The target was the catalytic region of a bacterial integrase.

Target sequence: MARCTVERLMRSQGWQGVRRGKRQKTTIADQQQPCPQDLVQRDFRAERPNQLWVADFTYVSTWEGWTYVAFIIDVFSRRIVGWQTSTTMHTDFVLDALEQAIHSRRPGQGLTHHSDRGSQYLSIRYSERLEEAGIAASVGSKGDSYDNALAETVNGLYKAEVIHHRGPWKNRTSVEWATLEWVHWYNTDRLYGPLGYISPAEAEENYYAQLKLSTSKAA

Starting binder sequence: MKKEVKVAIEFYKFAKKIEKLIWKLGLDGEKLFQAMQEAFEIFYFKLSPKDSKEFSELKDEADKEFKKQ

A model of the two together, with the target as the first chain:
Amino acid sequence: MARCTVERLMRSQGWQGVRRGKRQKTTIADQQQPCPQDLVQRDFRAERPNQLWVADFTYVSTWEGWTYVAFIIDVFSRRIVGWQTSTTMHTDFVLDALEQAIHSRRPGQGLTHHSDRGSQYLSIRYSERLEEAGIAASVGSKGDSYDNALAETVNGLYKAEVIHHRGPWKNRTSVEWATLEWVHWYNTDRLYGPLGYISPAEAEENYYAQLKLSTSKAA
Amino acid sequence: MKKEVKVAIEFYKFAKKIEKLIWKLGLDGEKLFQAMQEAFEIFYFKLSPKDSKEFSELKDEADKEFKKQ
Repeated sequence: MARCTVERLMRSQGWQGVRRGKRQKTTIADQQQPCPQDLVQRDFRAERPNQLWVADFTYVSTWEGWTYVAFIIDVFSRRIVGWQTSTTMHTDFVLDALEQAIHSRRPGQGLTHHSDRGSQYLSIRYSERLEEAGIAASVGSKGDSYDNALAETVNGLYKAEVIHHRGPWKNRTSVEWATLEWVHWYNTDRLYGPLGYISPAEAEENYYAQLKLSTSKAA
Repeated sequence: MKKEVKVAIEFYKFAKKIEKLIWKLGLDGEKLFQAMQEAFEIFYFKLSPKDSKEFSELKDEADKEFKKQ
């Protein structure tokens, strides 16, 4: 079973920082072939939970100023494994989301964390925390962050299903409570088409159930 | 202050002024708010970590002024 690693093309063009919405594609071949090149062009794929996380944050307009919301998403299940709100764009809130993910998931070896080139995710504090946890860092370049297509999709769903429905928002605290409710619902109840119309939590349950069957077979 | 930080903070202040006006007039501004946030990112991601910290401090000051309005 050949697995084609999605490879990010690095483009160092001046003048622009990392942007959302960038796509990077690789190729896959016929599924019957050892190296399906075109799978890379459709998104990163992960074969198990805690193999690839993507991180991003988004902006929410409130009367008291913009609020920022960070998400960390497991690429296999599409589950939100960490999140945090903040009124500032300091590294602290993205670190808080990362700590939530690490604490709740207790990932073993083989985890890659991917982000856009935001100053928060490139900070020494953030990279040191990833290294301390044994998590490999991956950073997108301008124009080729196809990993973040999932994060952008999640940000879009979040905006459409929560933020746009209940505006105008007063402040960070109001946003935080609504986000707490939505993340729980998104993970456990929201049916996700790319997973075959099951929730992120169900996708993980299915994986671990299948893993138990595979590991309990006698040699 | 770096020119990029000055642009970012002036854009943020402009966006907030428009957001409050849209809300006070009872208009639906959600697509416009998202577009302004996306445009802001064009400038923000050019900031170094030091410049991003300076922007955050300036945003805090601007938010205090917005609360008085």

All structures and binding outcomes described here were computed, and none has been measured.

## Variant 1: Trp23→Met

Predicted affinity with Trp23→Met fell far below that of the starting binder, which remained the working design. On the binder's first helix, Trp23 had rested against target Ser61, Thr62, Trp63 and Pro168. With methionine, the binder could not be placed reliably. A thin, flexible side chain probably could not cover this mostly loop-built surface as the broad indole ring had.

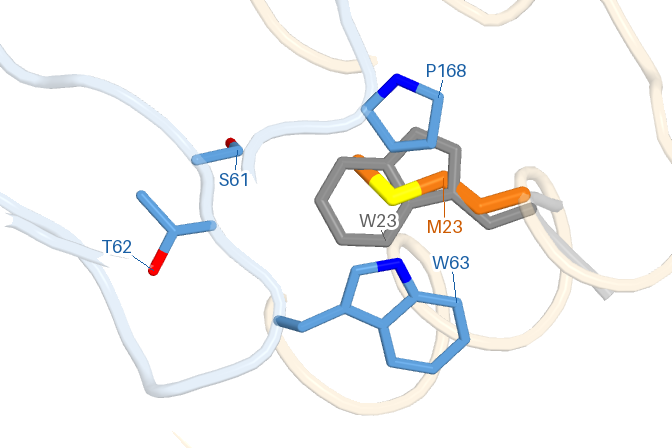
Trp23→Met laid onto the earlier pose, with the old side chain in gray, the new one in orange, and target Ser61, Thr62, Trp63 and Pro168 in blue. Dashes in these pictures mark polar contacts in a single prediction; the discussion ignores those that don't recur across predictions.

## Variant 2: Phe40→Leu

Relative to the working design, the Phe40→Leu variant was predicted to bind better. Phe40, on the binder's second helix, had touched target Tyr59, Trp66 and Met89, whereas leucine touched only Trp66, in a shifted pose. Losing contacts does not explain the gain, though the smaller side chain may have let the helix settle more comfortably. Leu40 was carried forward.

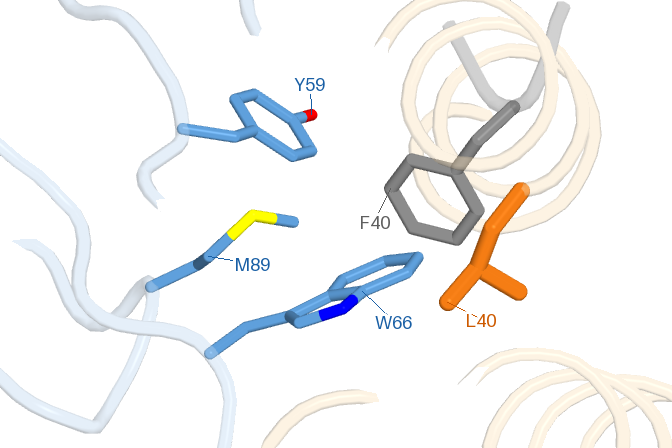
Phe40→Leu beside target Tyr59, Trp66 and Met89.

## Variant 3: Ser56→Asp

Ser56→Asp gave a binder modelled as roughly equivalent to the working design. On the binder's third helix, serine had lain against target Thr88 and His90. Aspartate lay against Met89 and His90 instead and hydrogen-bonded to the His90 backbone. The new bond may only have repaid the cost of stripping water from a carboxylate. The working design kept serine.

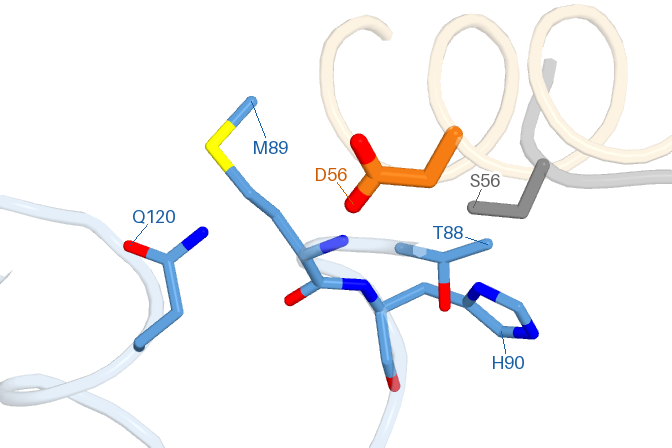
Ser56→Asp with target Thr88, Met89, His90 and Gln120.

## Variant 4: Lys59→Gln

Computed affinity with Lys59→Gln declined steeply from the working design, and the mutation was dropped. Lys59, on the binder's third helix, had hydrogen-bonded to the backbone of target Trp66 and Thr87 while leaning on Trp66 and Tyr68. The variant had no dependable pose. Glutamine can donate hydrogen bonds, but it is shorter and neutral, and probably could not bridge those backbone groups as well.

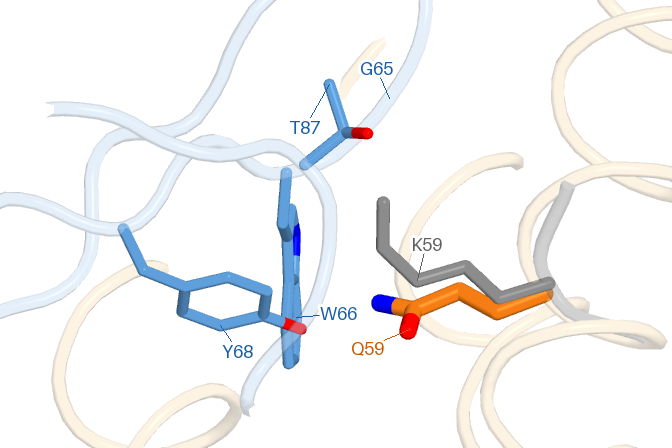
Lys59→Gln overlaid on the earlier pose, near target Gly65, Trp66, Tyr68 and Thr87.

## Variant 5: Gln34→Asp and Ser56→Asp

With Gln34→Asp and Ser56→Asp together, the binder was expected to bind better than the working design, and both mutations were kept. Gln34, on the binder's second helix, had only grazed target Lys159. In a shifted pose, Asp34 formed a salt bridge with that lysine and a hydrogen bond to target His164. Binder Asp56 retained serine's contacts with target Thr88 and His90, added Met89, and hydrogen-bonded to the backbone of Met89 and His90.

Since Ser56→Asp alone had made little difference, the gain probably came from the new charge pair at Asp34, either by itself or in cooperation with Asp56.

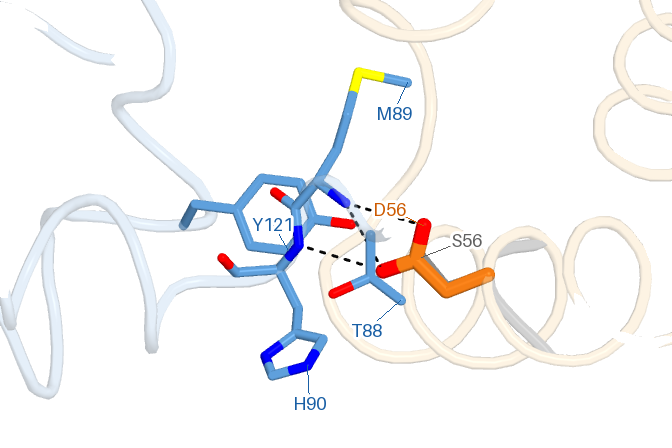
Ser56→Asp, with the old binder laid onto the new pose, beside target Thr88, Met89, His90 and Tyr121.

## Variant 6: Phe55→Tyr and Asp56→Val

Phe55→Tyr with Asp56→Val made a far poorer predicted binder than the working design, and neither was retained. On the binder's third helix, Phe55 had contacted target Met89, and Asp56 had bonded to the backbone of the same loop. No trustworthy complex emerged. Valine's side chain cannot accept hydrogen bonds, and tyrosine's hydroxyl needs room and a polar partner, so either mutation could have been responsible.

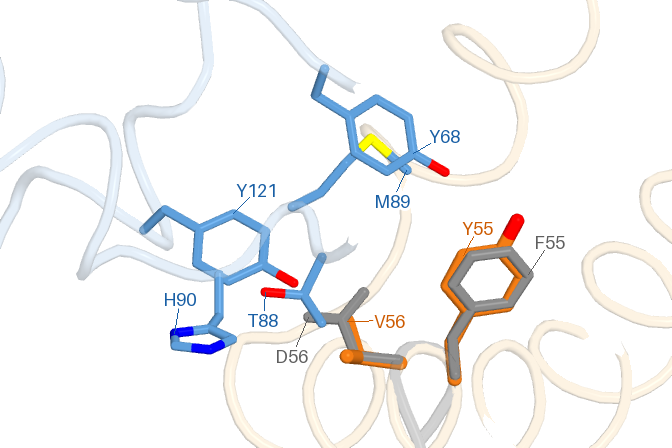
Phe55→Tyr and Asp56→Val laid onto the earlier pose, with target Tyr68, Thr88, Met89, His90 and Tyr121.

## Variant 7: Lys20→Phe

Predicted affinity with Lys20→Phe improved over the working design. This position on the binder's first helix met target Trp63 both before and after the mutation. With the partner unchanged, the likely explanation was a better chemical match: a phenyl ring offers the indole a flat, nonpolar surface and has less flexibility to lose than lysine. Phe20 joined the working design.

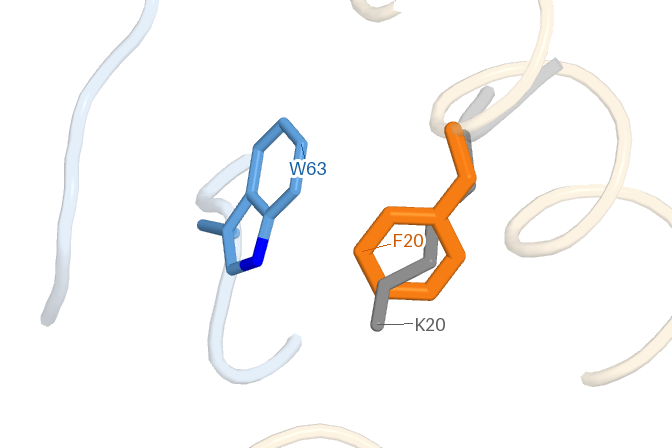
Lys20→Phe next to target Trp63.

## Variant 8: Lys59→Leu

Relative to the working design, the Lys59→Leu variant was computed to bind much worse and was set aside. Its placement on the target was uncertain. Leucine could in principle replace some of the binder lysine's nonpolar contact with target Trp66 and Tyr68, but it has no side-chain donor for the backbone of Trp66 and Thr87. Hydrophobic contact alone appeared insufficient here.

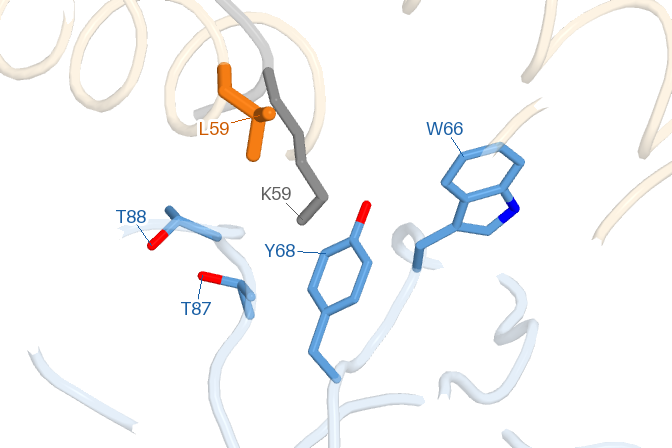
Lys59→Leu among target Trp66, Tyr68, Thr87 and Thr88.

## Variant 9: Ala15→Tyr

Ala15→Tyr turned the working design into a much poorer binder in the prediction, so alanine stayed. Ala15, on the binder's first helix, had sat directly against target Trp66, and the tyrosine variant found no convincing pose. Where a methyl group already reaches the target, a large ring probably has no room and forces the surfaces apart.

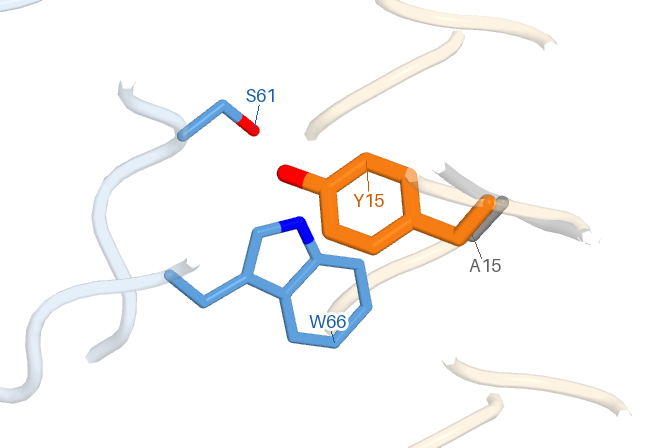
Ala15→Tyr superimposed on the earlier pose, near target Ser61 and Trp66.

## Variant 10: Glu19→Asn

Modelled affinity with Glu19→Asn dropped sharply from the working design, which was left unchanged. Glu19, on the binder's first helix, had hydrogen-bonded to target Ser61 and Trp66 and also lain along Trp66. The variant's binding geometry was unresolved. Asparagine is polar, but it is uncharged and one carbon shorter, so it may have been unable to reach and hold both partners.

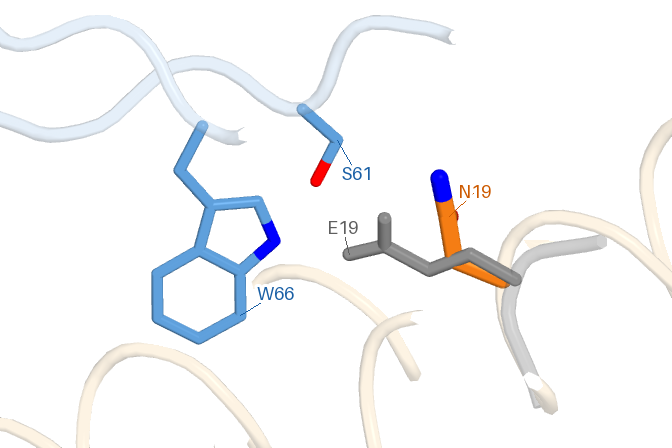
Glu19→Asn laid onto the earlier pose, with target Ser61 and Trp66.

## Variant 11: Glu19→Val

The Glu19→Val variant was predicted to bind far worse than the working design and was not kept. Valine lost glutamate's hydrogen bonds and scarcely reached target Ser61 and Trp66. As the binder moved, its Lys16 lost the bond to the target Thr62 backbone, and its Trp23 came away from Ser61 and Thr62.

Binder Glu30 gained a hydrogen bond to target His164, and binder Phe33 met target Tyr59 and Val60, but these evidently did not compensate. Together with the asparagine result, this suggested that glutamate's reach and bonding helped position the first helix.

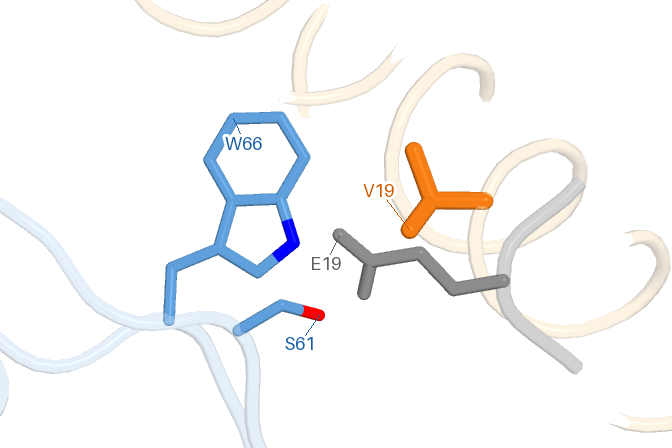
Glu19→Val beside target Ser61 and Trp66.

## Variant 12: Ala15→Arg and Lys16→Leu

Ala15→Arg with Lys16→Leu produced a binder expected to be much weaker than the working design, and both were discarded. Binder Ala15 had touched target Trp66, while neighbouring Lys16 had contacted target Gly65 and bonded to the Thr62 backbone. No reliable pose was obtained. Arginine may have crowded Trp66, as suspected for tyrosine, and leucine lacks lysine's donor group, but the effects could not be separated.

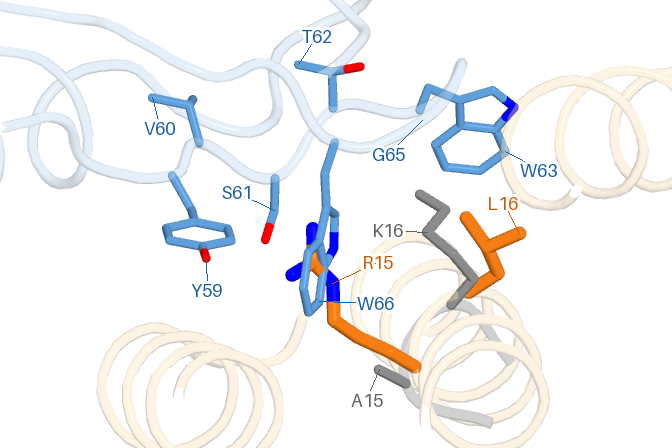
Ala15→Arg and Lys16→Leu overlaid on the earlier pose, with target residues including Ser61, Thr62, Gly65 and Trp66.

## Variant 13: Glu19→Leu and Lys59→Phe

Computed affinity with Glu19→Leu and Lys59→Phe showed a large decline from the working design, which kept both original residues. Binder Glu19 had bonded to target Ser61 and Trp66, and binder Lys59 to the backbone of target Trp66 and Thr87. The complex could not be modelled with confidence. Neither new side chain can make those bonds, and the loss was consistent with the earlier single mutations at each position.

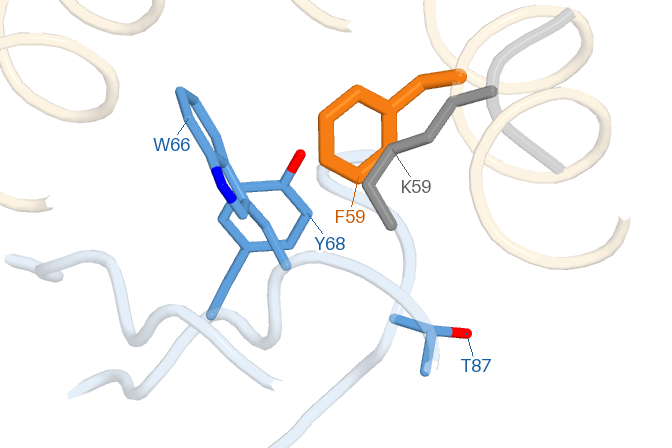
Lys59→Phe laid onto the earlier pose, near target Trp66, Tyr68 and Thr87.

## Variant 14: Glu41→Lys and Lys59→Ser

Relative to the working design, the variant with Glu41→Lys and Lys59→Ser was predicted to bind much worse and went no further. Glu41, on the binder's second helix, had rested on target Tyr59, close to the like charge of the target's own Asp56. Lysine might have relieved that repulsion, but there was no credible pose to show it. Serine was probably too short to replace the backbone bonds of binder Lys59, which could account for the loss and left the charge reversal's own effect unknown.

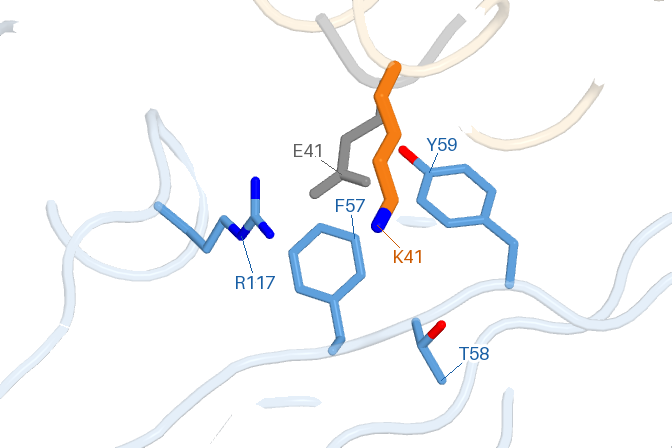
Glu41→Lys superimposed on the earlier pose, with target Phe57, Thr58, Tyr59 and Arg117.

## Variant 15: Trp23→Phe and Leu40→Asn

Trp23→Phe with Leu40→Asn made a far poorer modelled binder than the working design, and neither was adopted. Like the residues they replaced, binder Phe23 met target Ser61, Thr62, Trp63 and Pro168, and binder Asn40 met target Trp66. The pose shifted, taking binder Phe45 from target Gly118 to Phe57. These contacts did little to explain so large a loss. A smaller ring at position 23, a polar amide against Trp66, or both may have been costly.

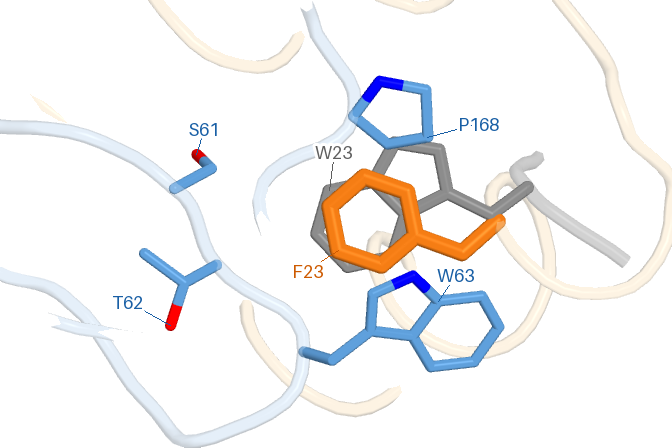
Trp23→Phe with target Ser61, Thr62, Trp63 and Pro168.

## Variant 16: Gln37→Met and Tyr44→Ile

Expected affinity with Gln37→Met and Tyr44→Ile fell far below the working design, and the pair was dropped. On the binder's second helix, Gln37 had lain against target Tyr59 and Trp66 and hydrogen-bonded to Ser61 and Lys159. Binder Tyr44 had contacted target Met89 and Gln120. The variant lacked a well-defined pose, and the loss of the amide, the aromatic ring or both could have been the cause.

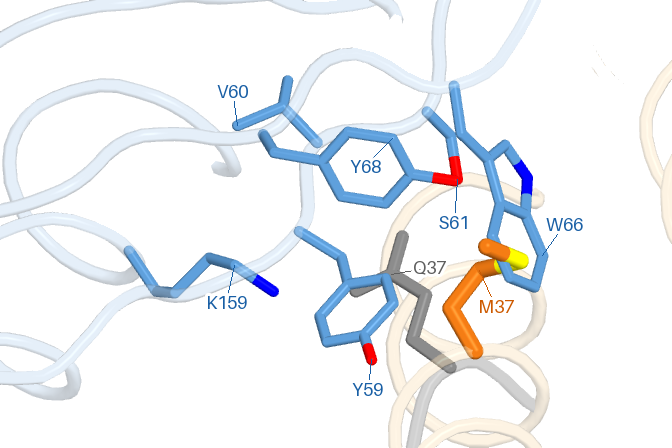
Gln37→Met laid onto the earlier pose, among target Tyr59, Val60, Ser61, Trp66, Tyr68 and Lys159.

## Variant 17: Lys59→Gly

The Lys59→Gly variant was computed to bind far worse than the working design, so lysine stayed. The binder could not be positioned with any certainty. Glycine removed the whole side chain that had reached target Trp66, Tyr68 and Thr87, and it may also have loosened the third helix. Like the other replacements here, it lacked lysine's combination of length and a charged donor.

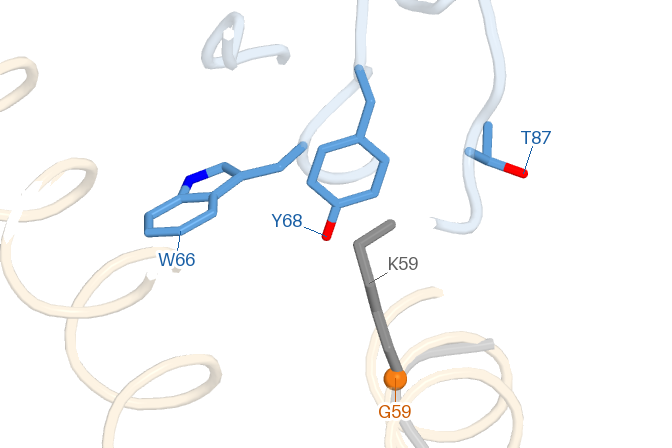
Lys59→Gly overlaid on the earlier pose, with target Trp66, Tyr68 and Thr87.

## The final design and what the predictions favored

The best design was variant 7, which carried Lys20→Phe, Gln34→Asp, Phe40→Leu and Ser56→Asp. It was predicted to bind far better than the starting binder, with a confidently modelled interface.

Final binder sequence: MKKEVKVAIEFYKFAKKIEFLIWKLGLDGEKLFDAMQEALEIFYFKLSPKDSKEFDELKDEADKEFKKQ

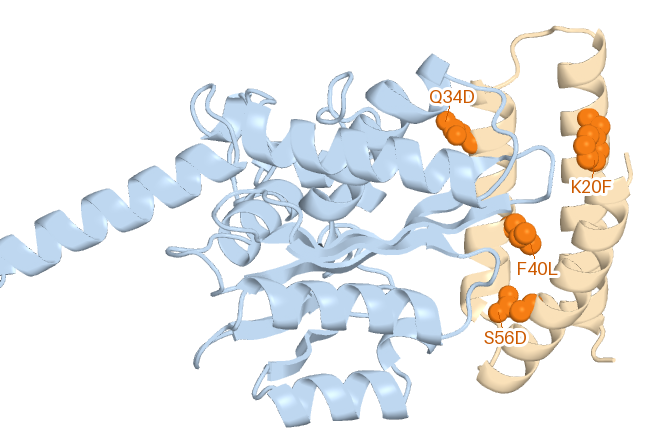
The whole final complex, with the target in pale blue, the binder in pale orange and the side chains that differ from the start as orange spheres.

The predictions favored a binder that surrounded target Trp66 with both close packing and hydrogen bonds. On the binder, that meant a small residue at position 15, glutamate at 19 to reach target Ser61 and Trp66, leucine in preference to phenylalanine at 40, and lysine at 59 to bridge the backbone of target Trp66 and Thr87. Binder Gln37 belonged to the same cluster, although it, like Lys16, Glu41, Tyr44 and Phe55, was only changed alongside another residue, so its own importance remained uncertain.

Around that center, the predictions favored aromatic rings against target Trp63, supplied by binder Phe20 and Trp23. They also favored aspartate at binder position 34, facing target Lys159 and His164, together with aspartate at 56, facing the backbone of target Met89 and His90. The latter offered no clear benefit alone.

The changes to avoid, by these predictions, were bulk at binder position 15, methionine in place of Trp23, and shorter or nonpolar substitutes for Glu19 or Lys59. At those last two positions even a polar amide fell far short, suggesting that reach and charge mattered along with the ability to form a hydrogen bond.